Nanobody variants against a MarR family transcriptional regulator

The target is a MarR family transcriptional regulator from Enterobacterales: MADINLQRVYDFTGPAPENCYLIDRLWPRGVSKERLLGVQWLKQVAPDNALRQWFHQHVDQWEEFERRYRLQLAENEAWQPLVTLLRQGQALTLLYGSKDTQHNQGVVLRDFLLAQRADYRSRR

The starting nanobody, numbered sequentially along its chain: QLQLVESGGGLVQAGGSLRLSCTASGSTGAMGWFRQGPGKEREFVAVISRSGGTTYYVDSVKGRFTISRDNAKNTLYLQMNSLKSEDTAVYYCAAYRKDEGGSVYWGKGTRVTVSS

All structures and binding effects here are computed rather than measured, and may be mistaken.

Checked in silico, Thr55Glu looks like a downgrade from the starting design, which stays as the template, the best design so far on which each variant is built. Binder Thr55 makes a backbone hydrogen bond to target Gln116, whereas the glutamate variant has no reliable bound pose. A backbone contact alone does not explain why the side chain matters.

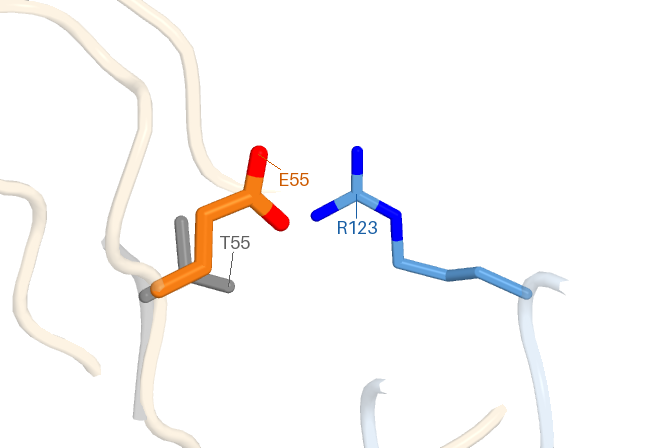
Thr55Glu, with the old side chain in gray, the new one in orange and target Arg123 in blue. Here and below, any dashes link polar atoms that lie close in one sampled model; some don't hold up in repeat predictions, and the text doesn't count them.

Against the target, the Tyr96Phe variant is predicted to perform worse than the template. Binder Tyr96 hydrogen-bonds to target Asp48 and rests against Leu71, Gln72 and Glu75. Phenylalanine keeps the ring without the hydroxyl, and the binder's placement becomes uncertain, suggesting that the ring alone is a poor fit.

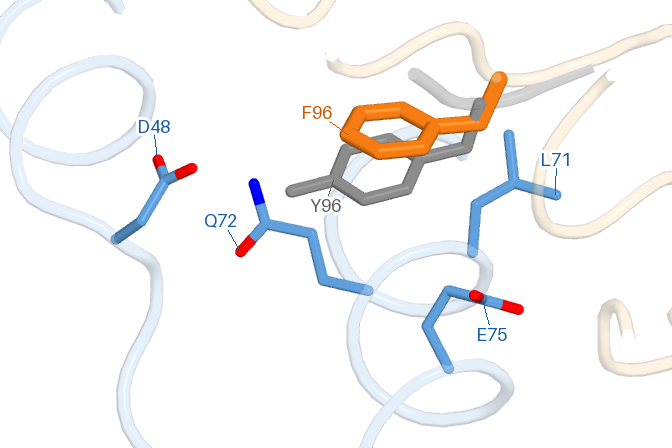
Tyr96Phe with target Asp48, Leu71, Gln72 and Glu75.

The Thr54Val variant is expected to bind about as tightly as the template and is not carried forward. Both side chains lie against target Trp79, so the threonine hydroxyl seems dispensable. Elsewhere, binder Tyr96 loses contact with target Leu71.

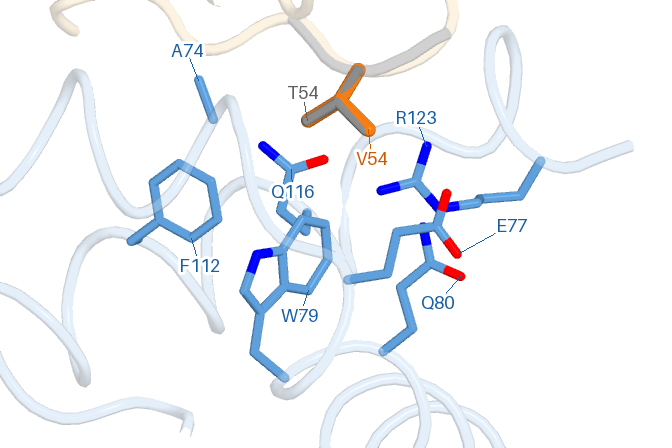
Thr54Val with target residues including Ala74, Trp79 and Gln80.

Should Ser49Phe, Arg50Lys and Tyr96Ile be adopted together, the target is predicted to be held more weakly. In the template, Ser49 grazes target Ala74, Arg50 forms a salt bridge with target Glu75, and Tyr96 reaches target Asp48 and the helix around Leu71. The variant has no dependable pose, and the loss cannot be assigned to any one change.

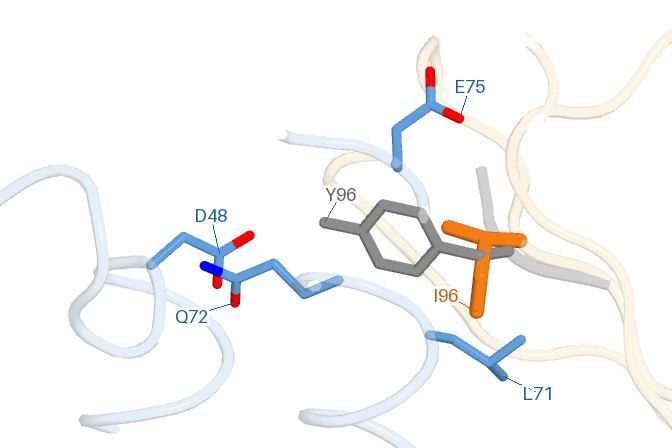
Tyr96Ile laid onto the template's pose, with target Asp48, Leu71, Gln72 and Glu75.

Gly102Glu in the binder weakens predicted binding. Gly102 only brushes target Asp48, and the variant's contacts are unresolved. Repulsion between the two acids could be responsible, as could the loss of glycine's flexibility.

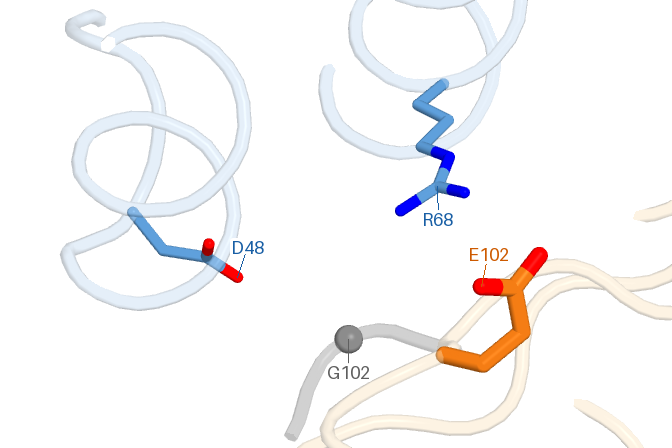
Gly102Glu laid onto the template's pose, with target Asp48 and Arg68.

Modelled next, Ala30Leu looks like a downgrade. Binder Ala30 nestles against target Leu71, Ala74 and Glu75, with a backbone hydrogen bond to Glu75. Leucine yields no convincing complex, probably because there is little room so close to the helix.

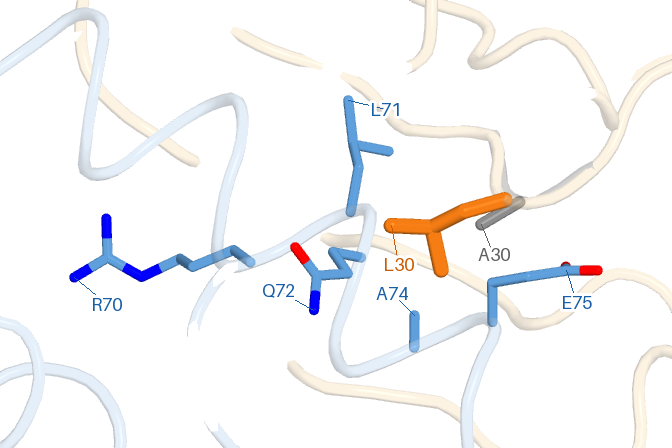
Ala30Leu on the template's pose, with target Leu71, Ala74 and Glu75.

The Ala30Val variant performs worse than the template in the prediction. Alanine's fit against target Leu71, Ala74 and Glu75 gives way to an uncertain pose, suggesting that even a small branched side chain is too bulky.

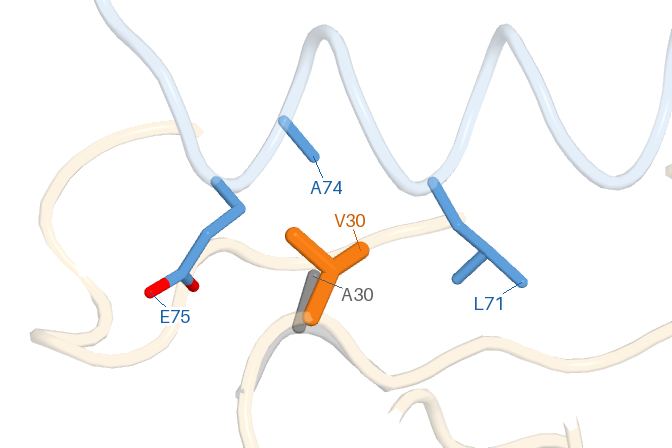
Ala30Val on the template's pose, with target Leu71, Ala74 and Glu75.

The Tyr96Arg variant is computed to bind less tightly than the template. Arginine could in principle pair with target Asp48, the tyrosine's hydrogen-bond partner, but no settled pose emerges. A long, charged side chain may be ill suited to lying against target Leu71.

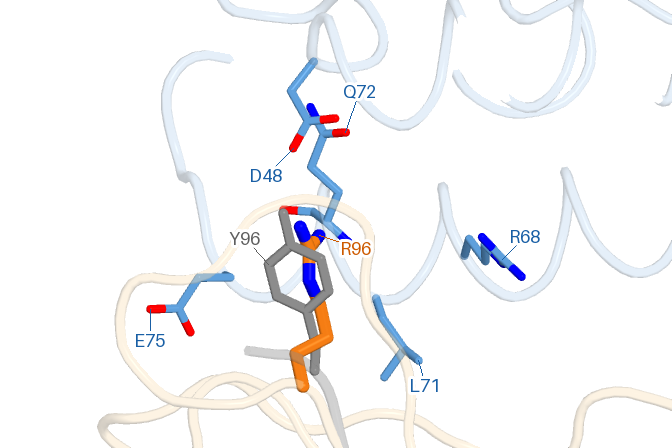
Tyr96Arg on the template's pose, with target Asp48, Arg68 and Leu71.

Should Ala30Leu, Arg50Lys and Ala94Lys be adopted, the expected hold on the target is weaker. Binder Ala30 and Arg50 both engage target Glu75 in the template, and Ala94 skims target Leu71. The variant cannot be placed reliably. Ala30Leu is already unfavorable alone, so this says little about either lysine.

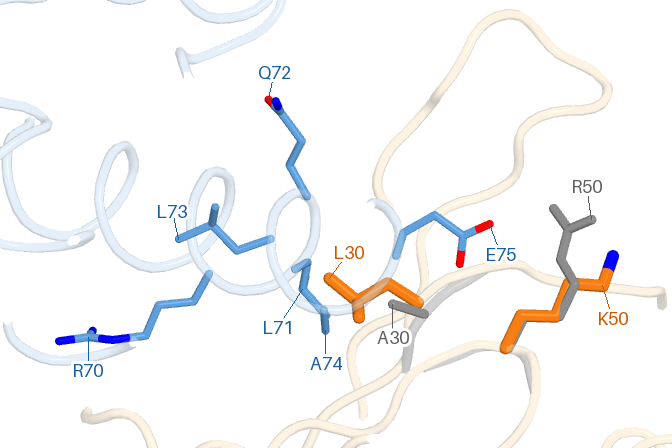
Ala30Leu and Arg50Lys on the template's pose, with target Arg70 through Glu75.

Gly32Asn in the binder weakens modelled binding. Gly32 makes only glancing contact with target Leu71, and asparagine leaves the binding mode unclear. A light contact at a glycine need not mean there is space for a side chain.

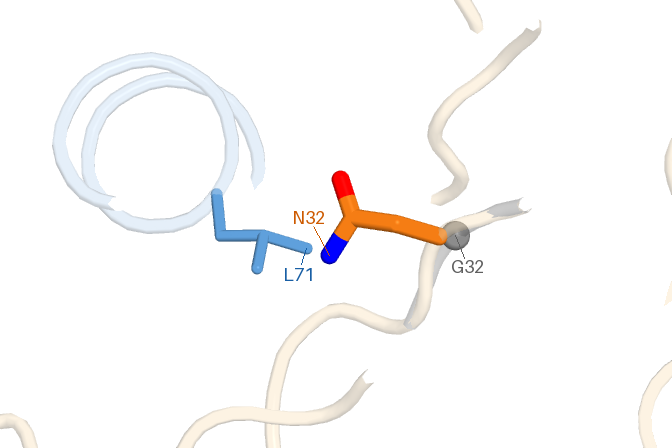
Gly32Asn on the template's pose, with target Leu71.

Checked computationally, Gly32Ile looks like a step down. Isoleucine is a better chemical match for nearby target Leu71 than asparagine, yet it too gives no trustworthy pose. With polar and nonpolar replacements both losing, size or backbone shape is the likelier constraint.

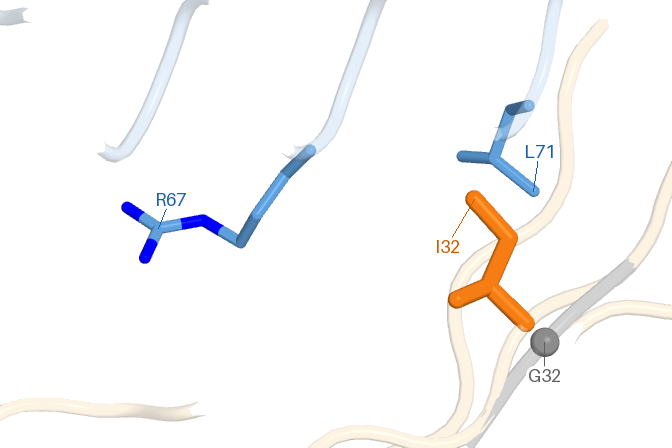
Gly32Ile on the template's pose, with target Arg67 and Leu71.

Against the target, the Tyr56Arg variant is expected to do worse than the template. Binder Tyr56 lies across target Arg70, Phe112 and Ala115, while the variant's contacts cannot be established. Arginine would bring a charge to a largely nonpolar patch beside another arginine, which may explain the loss.

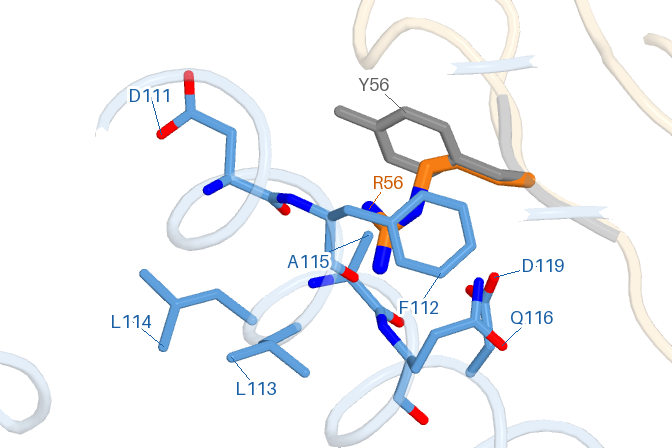
Tyr56Arg on the template's pose, with target Asp111, Phe112 and Ala115.

The Ala30Gln variant is predicted to bind less tightly than the template. No well-defined arrangement replaces alanine's contacts with target Leu71, Ala74 and Glu75. Polar glutamine joins leucine and valine in losing here, which again points to limited space.

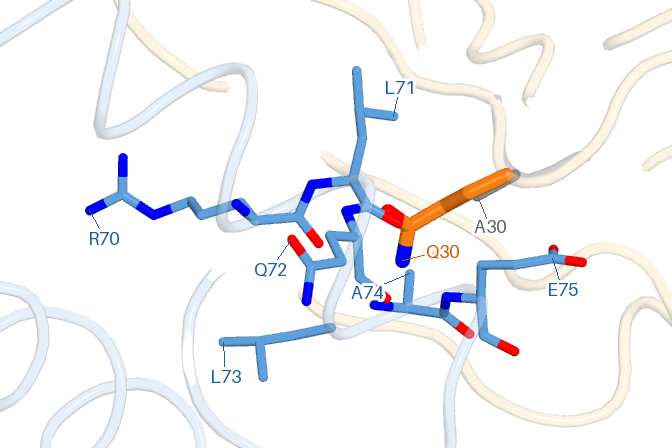
Ala30Gln on the template's pose, with target Arg70 through Glu75.

With Tyr96Leu in place, the target is predicted to be held more tightly, and this variant becomes the template. Leucine keeps the packing against target Leu71 and Gln72 while giving up the hydrogen bond to Asp48 and the contact with Glu75. That hydrogen bond therefore appears dispensable. Since phenylalanine loses here, leucine's shape probably matters as well as its nonpolar character.

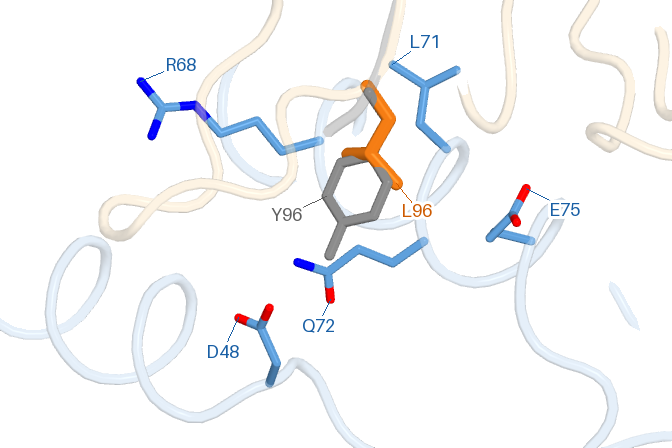
Tyr96Leu with target Asp48, Leu71, Gln72 and Glu75.

Met31Tyr in the binder weakens computed binding relative to the new template. Methionine and tyrosine each make only marginal contact with target Leu71, so the contacts do not explain the result.

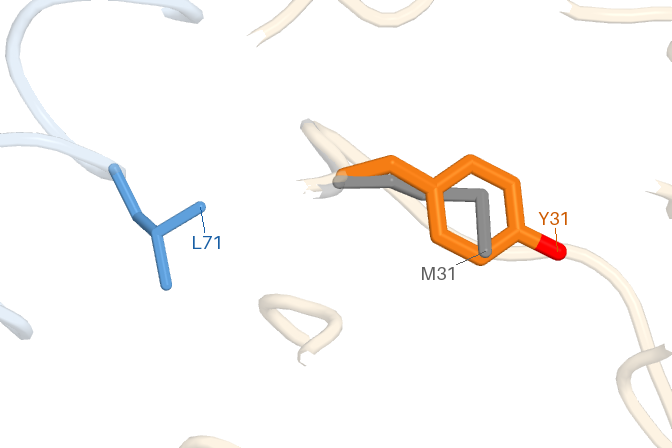
Met31Tyr with target Leu71.

Checked together in silico, Gly29Asp, Gly53Arg and Asp99Ser look like a large upgrade, and all three join Leu96 in the template. Where binder Gly29 hardly reaches target Glu75, Asp29 presses against it, bringing like charges close. Binder position 53 loses a faint contact with target Arg123, and position 99 has no lasting contact before or after. Elsewhere, binder Thr54 gains packing against target Ala74, while target Glu75 loses its packing with Ala30 and its salt bridge with Arg50. These contacts do not account for so large a gain, and no single change can take the credit.

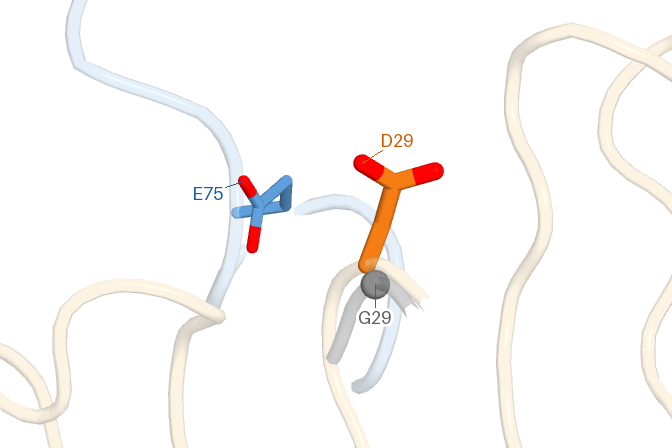
Gly29Asp with target Glu75.

The Val104Asp variant performs worse than this template when modelled. Binder Val104 sits against target Arg68 and Leu71. Aspartate still touches Arg68 and forms salt bridges with it and target Arg67, but the Leu71 contact disappears, as does the backbone hydrogen bond from binder Arg42 to Arg67. The new charge pairs apparently fail to repay these losses, perhaps because charged groups must shed water to meet.

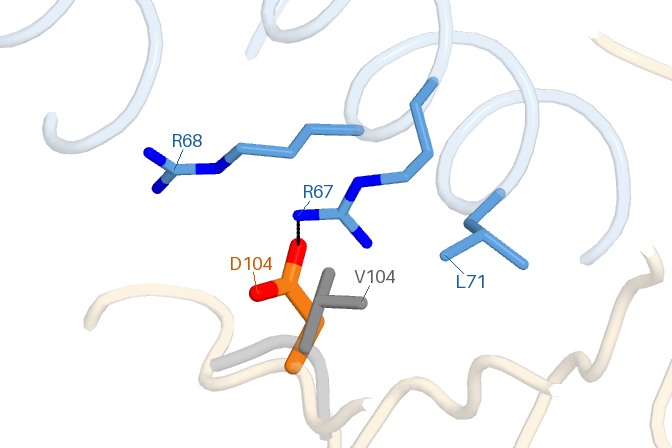
Val104Asp with target Arg67, Arg68 and Leu71.

The variant combining Thr54Gln, Thr55Ile and Tyr56Trp is expected to bind less tightly than the template. Binder Gln54 stays against target Trp79 and trades packing on Ala74 for hydrogen bonds to Gln80 and the backbone of Ala74 and Asn76. Binder Ile55 keeps the backbone bond to target Gln116. Binder Trp56 retains target Arg70 and Phe112 but exchanges Ala115 for Asp111, and binder Arg42 gains packing against target Arg67. The lost nonpolar contacts may outweigh the added bonds, though the changes cannot be judged separately.

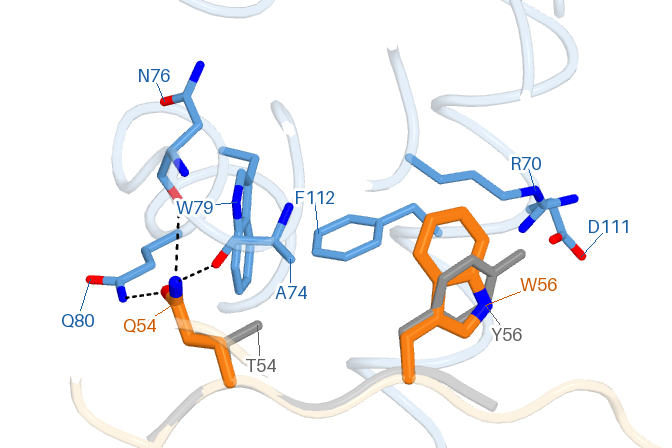
Tyr56Trp and Thr54Gln with target Arg70, Ala74, Asn76, Trp79, Gln80, Asp111 and Phe112.

Tyr56Met in the binder leaves predicted binding about as it is, and the template keeps tyrosine. Methionine covers the same target residues, Arg70, Phe112 and Ala115, suggesting that this patch needs nonpolar bulk but not necessarily a ring.

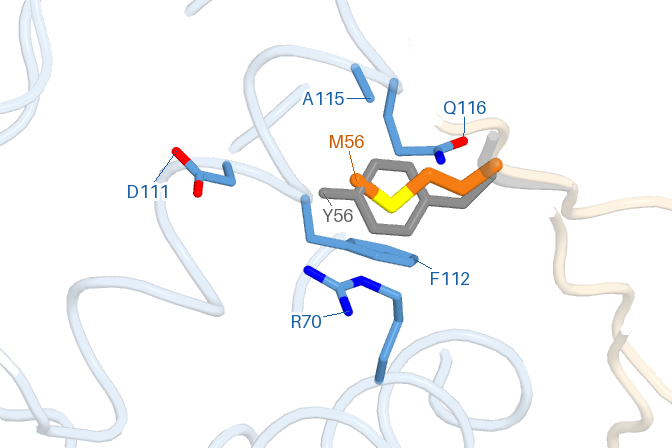
Tyr56Met with target Arg70, Phe112 and Ala115.

The best design overall carries Gly29Asp, Gly53Arg, Tyr96Leu and Asp99Ser. It has a confidently modelled interface and is predicted to bind far better than the start. Its sequence is: QLQLVESGGGLVQAGGSLRLSCTASGSTDAMGWFRQGPGKEREFVAVISRSGRTTYYVDSVKGRFTISRDNAKNTLYLQMNSLKSEDTAVYYCAALRKSEGGSVYWGKGTRVTVSS

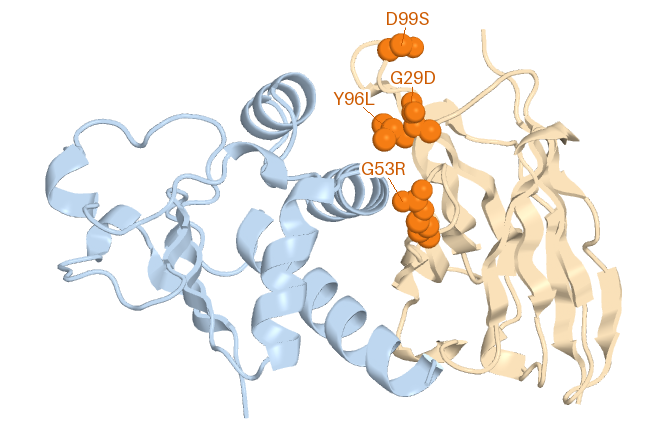
The whole final complex, with the target in pale blue, the binder in pale orange and the side chains that differ from the start as orange spheres.

The predictions favor a binder that lays closely fitting, mostly nonpolar side chains along the target helix from Arg67 to Glu75. Target Leu71 is central, met by binder Ala30, Val47, Leu96 and Val104, while binder Phe34 and Trp106 cover target Arg67 and Phe44 covers target Arg70. Binder Ala30, Arg42, Arg50 and Thr55 add backbone hydrogen bonds, and Lys62 pairs with target Asp119.

Among the binder side chains tried, the predictions favor leucine at 96, valine at 104, alanine at 30, methionine at 31 and glycine at 32. Threonine or valine serves at 54 against target Trp79, and tyrosine or methionine at 56 against target Phe112 and Ala115. Asp29, Arg53 and Ser99 are supported only as a set. The predictions argue against adding bulk at 30 or 32, placing glutamate at 55 or 102, or trading the packing at 56, 96 or 104 for a charge, even where a salt bridge can form.